Scientist: The target is small ribosomal subunit protein bS6 from unclassified candidate division Zixibacteria.

Target sequence: MEQKEVIGGEKLRIYETIFVLDPSLDEHAIQKEIEKVEQLIINHQGRIIKNEKWGMKKFAYPIKKKLQGYYTLVYFEGAGNIPTELERSYELNESCLRYLTVVSEEKGKQPEGEENKEVVKTNASPSE

Starting minibinder: SRARRMGRRFLRAMERVEGLPMSREQRLDIMEIAEAALAKGRLNKPDALLAAMRRIFGDRLSPAFERRLEEAVRRFVEENLDEIRANQ

Structure prediction before any mutation:
Amino acid sequence: MEQKEVIGGEKLRIYETIFVLDPSLDEHAIQKEIEKVEQLIINHQGRIIKNEKWGMKKFAYPIKKKLQGYYTLVYFEGAGNIPTELERSYELNESCLRYLTVVSEEKGKQPEGEENKEVVKTNASPSE
Amino acid sequence: SRARRMGRRFLRAMERVEGLPMSREQRLDIMEIAEAALAKGRLNKPDALLAAMRRIFGDRLSPAFERRLEEAVRRFVEENLDEIRANQ
């Protein structure tokens, strides 16, 4: 049975989630962690748009005694509960050193409904 | 969590600083600065936040950017002071 839209059926948005993994992980372990992130998104009816592996990068400060970590950025589309579930998962993951999930703002597009203020202003003669 | 929510508010405040381009890595650093400061009861101390921000941006901060950054950080602390103190 498919009850899409009913469970997470609010607005779908494009999100970016970036997470940073322990540098001691080998390539296979890194891939497994990335798959966990992607599977969590899919399990919550999200859709993976793009995966960008940035690789090993230095921190400005040591984090958990590490000087660097493996950065991955994933773009996905989905309902607003997915960011919460992702960050809960990251927080419990000892191999995940840093993370941040935000709404993707690819064009800085504003909502068309520039509030009701615009409607009032542009129609100086609001015929009834 | 509360710390994550406050970190996002701080990140948004820094994103509004005029002429301060921010990489995604720097956004992570900024989030962590705010979260760590809140967890340690230091988010009401703008000087510590400013020092950390200077370290993130390093040689990209002109005196004009530094002044705008300082103003934004102090305003953020003032605007959120009640919630910051409730976490103490």

Colleague: Every structure and effect here is computed, and none has been confirmed by experiment.

Scientist: The first trial is E25I+E32S, in binder helix 2. E25 lies against target K57 and Y71, forming a salt bridge with K57, while E32 touches target I63 and pairs with R98. What happens?

Colleague: The predicted effect is positive, and this becomes the baseline. I25 keeps both neighbors and adds target W54, so a nonpolar side chain probably suits this aromatic patch. S32 hydrogen bonds to target R98, whose salt bridge passes to binder E35. Neither replacement can be credited alone.

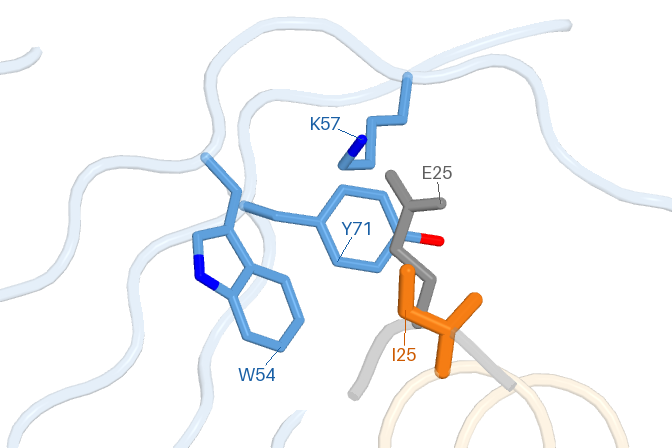
E25I beside target W54, K57 and Y71, with the old side chain gray, the new one orange and target residues blue. Each close-up shows one of several predicted models, with close polar atoms joined by dashes; a bond that most other predictions lack is treated as absent in the text.

Scientist: What about S1E+R4Q? Binder S1, in the opening loop, grazes target E91, and R4, in helix 1, rests on target Y99 and hydrogen bonds to it.

Colleague: Predicted affinity decreases, so the baseline stands. No reliable pose emerges, which leaves the new contacts unknown. Adding an acid and removing a positive charge near target E91 may be electrostatically unfavorable.

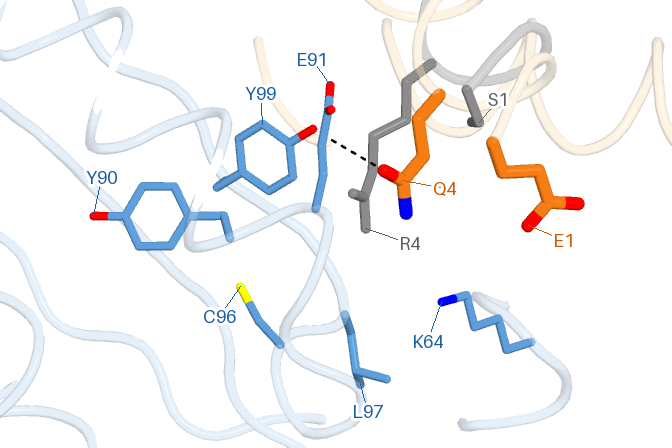
S1E and R4Q with target residues including Y90, E91 and Y99.

Scientist: Next is I33M+I56M. Binder I33, in helix 2, leans on target Y61, and I56, in helix 3, only brushes target A60.

Colleague: The pair has a negative predicted effect and is dropped. Its placement is uncertain. Methionine is still nonpolar, but longer and more flexible, and might fit less well against this target loop or between the binder's helices.

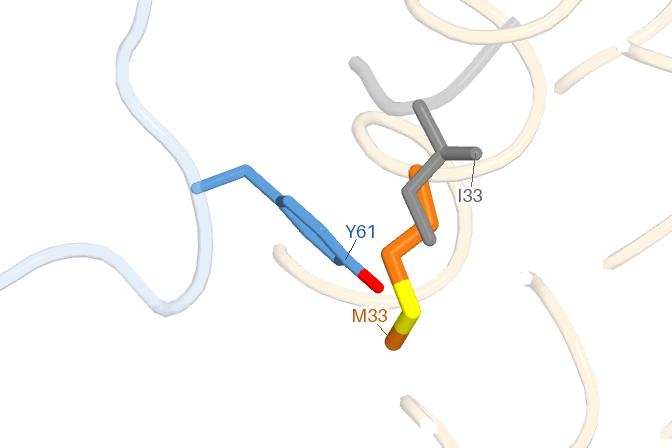
I33M beside target Y61.

Scientist: And I25Y+L28I? Binder I25 contacts target W54, K57 and Y71, while L28, a turn along helix 2, nestles among target I18, Y71, R98 and Y99.

Colleague: Predicted affinity falls, and we keep the baseline. There is no dependable pose to inspect. Tyrosine may be too bulky, or isoleucine's branch near the backbone may spoil the fit against the target's strands.

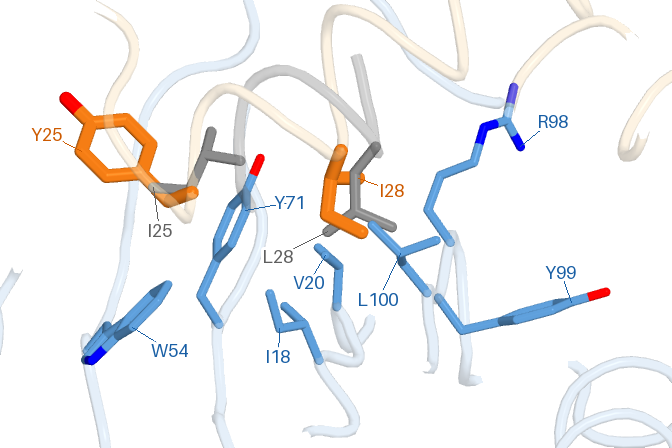
I25Y and L28I with target residues including I18, W54, Y71 and Y99.

Scientist: How does E35A+R55A fare? Binder E35, in helix 2, has the salt bridge to target R98, and R55, in helix 3, hydrogen bonds to the backbone of target A60.

Colleague: Here the predicted effect is negative, so neither is kept. The binder cannot be placed with confidence. Alanine's side chain can make neither polar interaction, which plausibly explains the loss, though their shares are unknown.

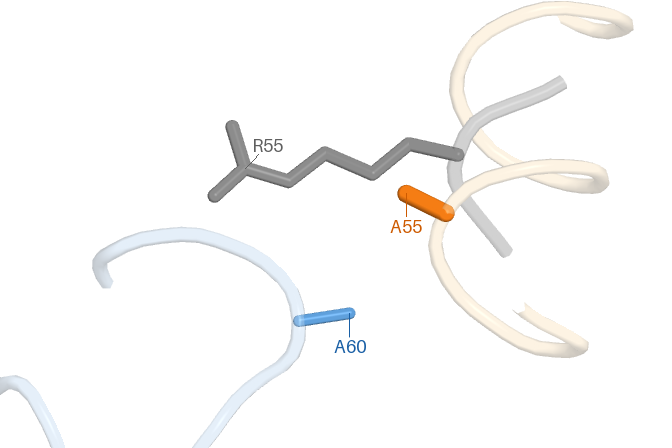
R55A beside target A60.

Scientist: Take S1T+E35A, then. Binder S1 is at the fringe of target E91, and E35 pairs with target R98.

Colleague: Predicted affinity decreases and the baseline stays. The pose is unresolved. Both trials containing E35A lose ground, suggesting that the salt bridge helps this baseline, but each includes another replacement.

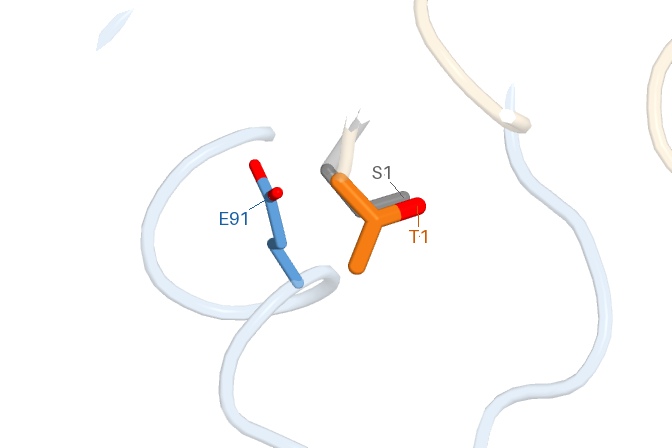
S1T near target E91, with the variant laid onto the earlier design's pose.

Scientist: What of L28A+E35R? Binder L28 sits among target I18, Y71, R98 and Y99, and E35 offsets the charge of target R98.

Colleague: The predicted effect is strongly negative, and the pair is discarded. No trustworthy arrangement appears. Alanine probably leaves a hollow where leucine was, and arginine could repel target R98, but this trial cannot separate those possibilities.

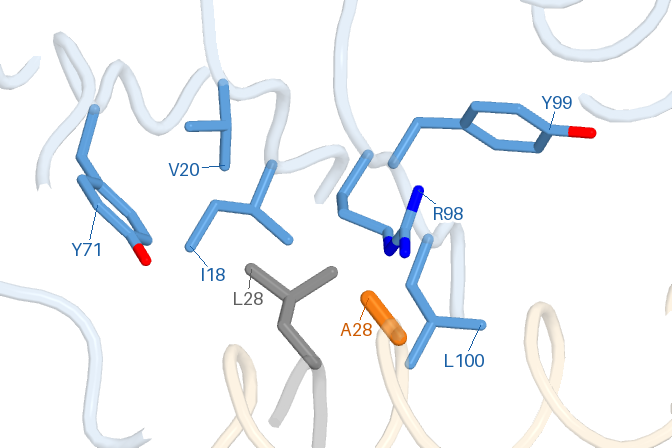
L28A with target residues including I18, Y71, R98 and Y99.

Scientist: Now I56V by itself. Binder I56, in helix 3, makes only glancing contact with target A60.

Colleague: Predicted affinity increases, and I56V joins the baseline. The pose shifts, and V56 has no consistent contact with the target, so its contacts don't explain the gain. Perhaps the smaller side chain lets the helices settle differently.

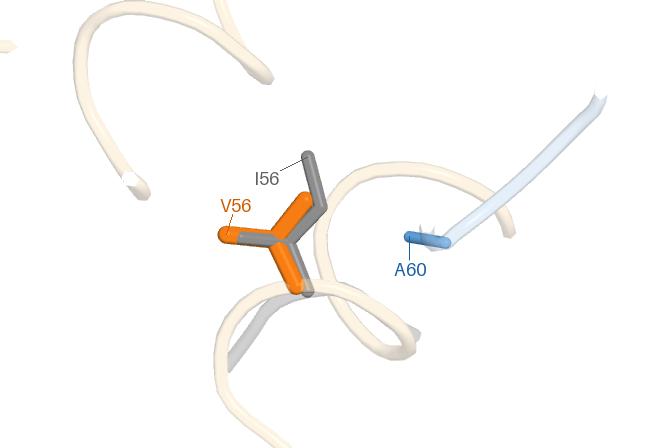
I56V near target A60.

Scientist: What does R27K do? Binder R27, in helix 2, just reaches target L100.

Colleague: Its predicted effect is negative, so arginine stays. K27 skims L100 in the same way, while the binder moves and its A52 meets target Y61. The positive charge is preserved, and these contacts offer no clear reason for the decline.

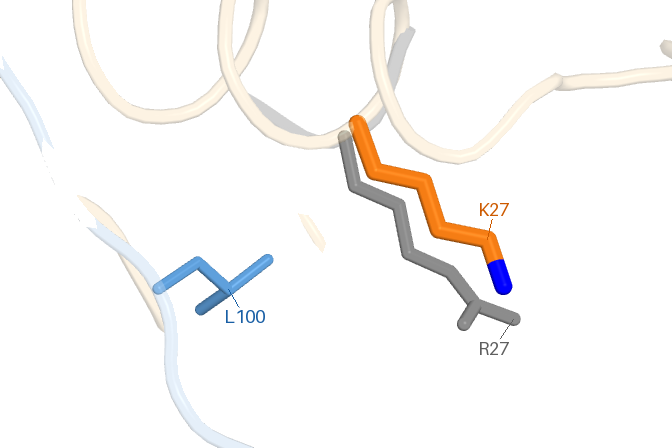
R27K near target L100.

Scientist: Consider R8H+I25Y. Binder R8, in helix 1, forms a salt bridge with target E87, and I25 lies against target W54, K57 and Y71.

Colleague: Predicted affinity drops sharply, leaving the baseline as it is. The docking is too uncertain to read. Histidine is shorter and mostly neutral, so it probably cannot sustain the salt bridge. Tyrosine at binder position 25 has now appeared in two losing pairs, though never alone.

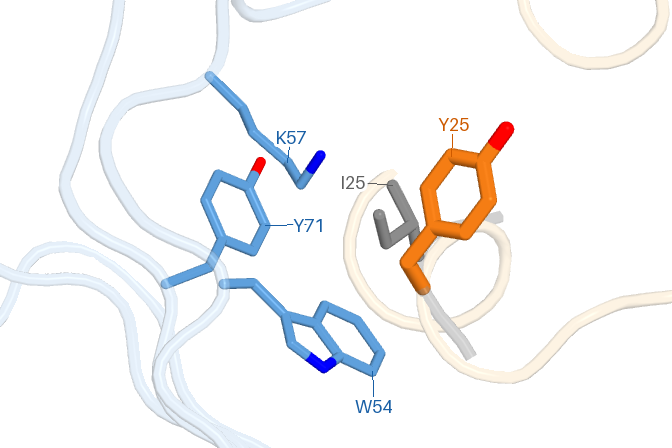
I25Y by target W54, K57 and Y71, with the variant laid onto the earlier design's pose.

Scientist: And L28F+S32K? Binder L28 contacts target I18, Y71, R98 and Y99. S32 now touches target Y61 and hydrogen bonds to R98.

Colleague: A large negative effect is predicted, and both are set aside. No convincing pose forms. Phenylalanine may overfill leucine's space, while lysine would bring a positive charge close to target R98.

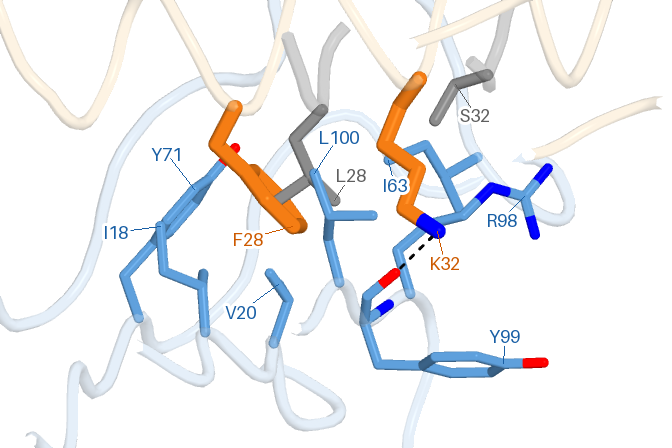
L28F and S32K with target residues including I18, I63, Y71 and R98.

Scientist: Next comes L11Y+R24E. Binder L11, in helix 1, brushes target L100. R24, in helix 2, lies along target W54 and L73, with a salt bridge to E16 and a hydrogen bond to Y75.

Colleague: Predicted affinity decreases steeply, so the baseline holds. Without a reliable pose, the likeliest explanation is the charge reversal, which would set an acid against target E16. The tyrosine could also cause crowding.

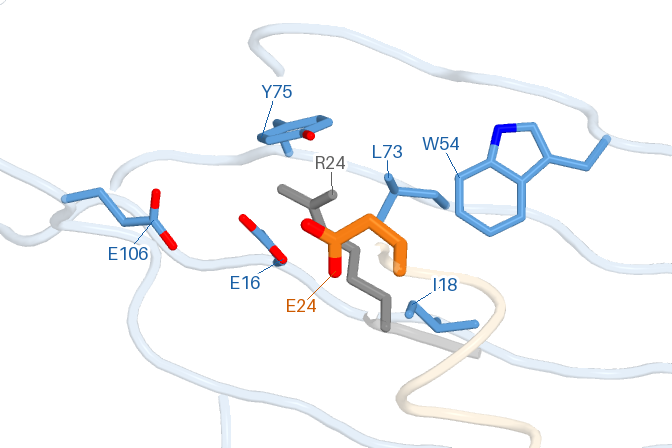
R24E with target residues including E16, W54, L73 and Y75.

Scientist: How about R8N+S32F? Binder R8 pairs with target E87, and S32 sits against target Y61 while hydrogen bonding to R98.

Colleague: The predicted effect is markedly negative, and neither goes forward. The binder's position is again unclear. Asparagine lacks arginine's charge and reach, and phenylalanine replaces a small hydroxyl with a bulky ring, so both polar links are probably lost.

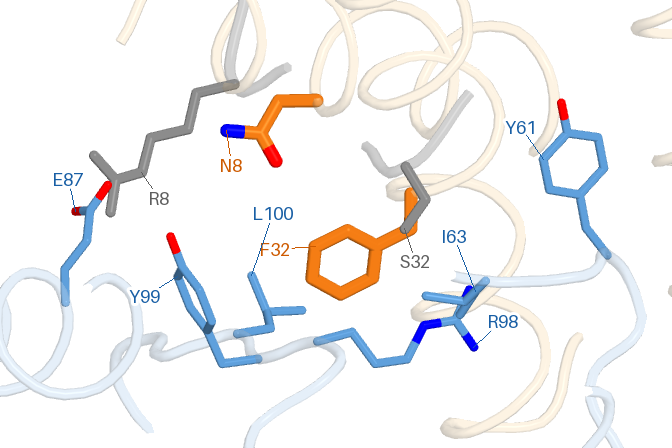
R8N and S32F with target residues including Y61, E87 and R98.

Scientist: What happens with M31F+E35R, both in helix 2? Binder M31 rests on target L100, and E35 has no persistent target contact in the current baseline.

Colleague: Predicted affinity increases greatly, making this the new baseline. F31 covers target Y99 as well as L100. R35 forms a salt bridge with target E91 and both lies against Y99 and hydrogen bonds to it. As the pose shifts, binder R8 bonds to the backbone of target T101, L11 settles on target L100, and A36 meets target I63. Binder R4 loses its links to target E87 and the Y99 backbone, and S32 its hydrogen bond to target R98.

The broader ring and the new charge pairing probably outweigh those losses, though neither replacement is isolated. E35R also accompanied L28A in a heavy predicted loss on an earlier baseline, so its context appears to matter.

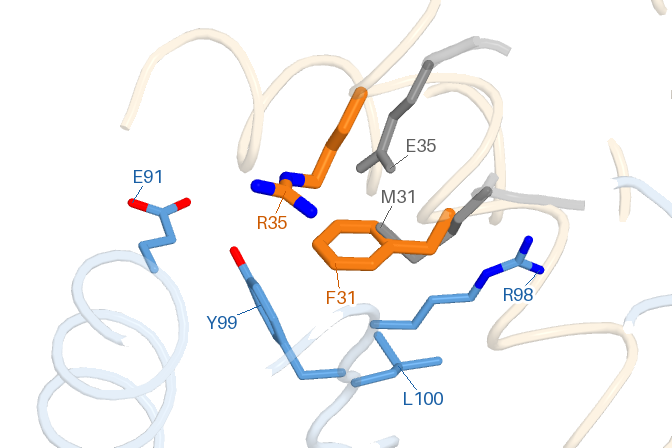
M31F and E35R with target E91, R98, Y99 and L100.

Scientist: Then R24Y+S32F? Binder R24 contacts target W54 and L73, pairs with E16 and hydrogen bonds to Y75. S32 lies against target R98.

Colleague: The predicted effect is strongly negative, so the baseline remains. Y24 hydrogen bonds to the backbones of target E16 and L100 and touches I18, W54 and L73, but the salt bridge and the Y75 bond are gone. F32 meets target R98 and Y99. In the shifted pose, binder R4 and R35 no longer rest on target Y99, and binder I33 leaves target Y61. The new contacts apparently cannot repay those losses.

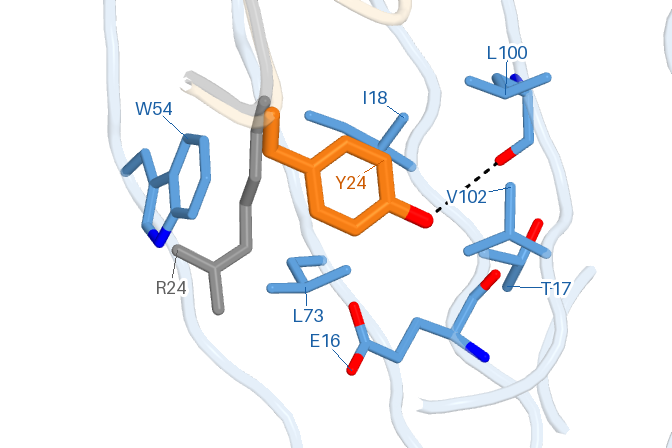
R24Y with target residues including E16, I18, W54 and L100, with the old binder laid onto the new pose.

Scientist: What about L28M alone? Binder L28 is surrounded by target I18, Y71, R98, Y99 and L100.

Colleague: Predicted affinity decreases, and leucine is retained. M28 keeps those neighbors and reaches target V20, but the pose changes: binder I33 and A52 leave target Y61, and binder A36 leaves target I63. The longer side chain may reposition the binder at the expense of that loop.

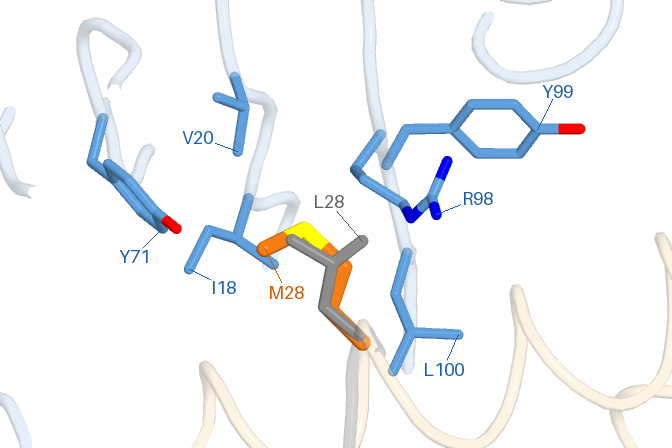
L28M with target residues including I18, V20 and Y71, with the old binder laid onto the new pose.

Scientist: And R4L+L28M? Binder R4 lies against target E91 and Y99, and L28 against target I18, Y71, R98, Y99 and L100.

Colleague: The negative predicted effect is large, and the pair is not kept. L4 touches target E87 and Y99, and M28 again adds target V20. With the pose shifted, binder S32 regains its hydrogen bond to target R98, but binder D29 loses its salt bridge there, and binder A36 and A52 leave the target loop. Since L28M alone costs less, R4L seems to add harm, perhaps by removing a positive charge beside target acids.

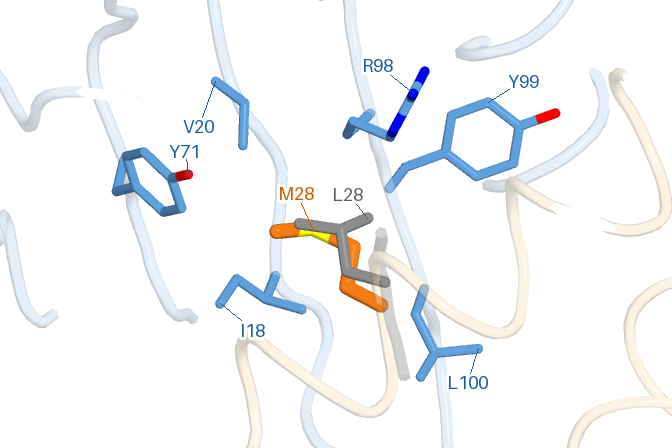
L28M with target I18, V20, Y71, R98, Y99 and L100.

Scientist: Which design is best overall?

Colleague: The one carrying E25I+M31F+E32S+E35R+I56V. Its predicted affinity is far above the start's, and its interface is modelled with confidence.

Final sequence: SRARRMGRRFLRAMERVEGLPMSRIQRLDIFSIARAALAKGRLNKPDALLAAMRRVFGDRLSPAFERRLEEAVRRFVEENLDEIRANQ

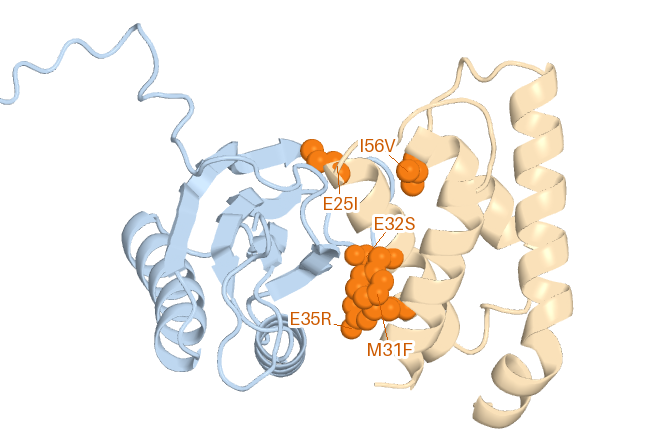
The whole final complex, with the target pale blue, the binder pale orange and side chains that differ from the start as orange spheres.

Scientist: So what does this target want from a binder?

Colleague: The predictions favor a nonpolar face on binder helix 2, laid across the target's strands. That means isoleucine at 25 against target W54 and Y71, leucine at 28 among target I18, Y71 and L100, and phenylalanine at 31 over target Y99 and L100, alongside binder L11.

Around that face they favor complementary charges: binder R24, R8 and R35 opposite target E16, E87 and E91 respectively, binder R4 near target E91 and Y99, and binder D29 opposite target R98. Binder I33, A36, A52 and R55 hold the target loop from A60 to I63. A small serine suits binder position 32, valine is preferred at 56 and arginine at 27.

The predictions argue against reshaping binder L28, placing bulk at 25 or 32, and removing the arginines that face target acids, although most of that evidence comes from paired replacements. They also disfavor gaining a local contact at the cost of the grip on the target's Y61 loop.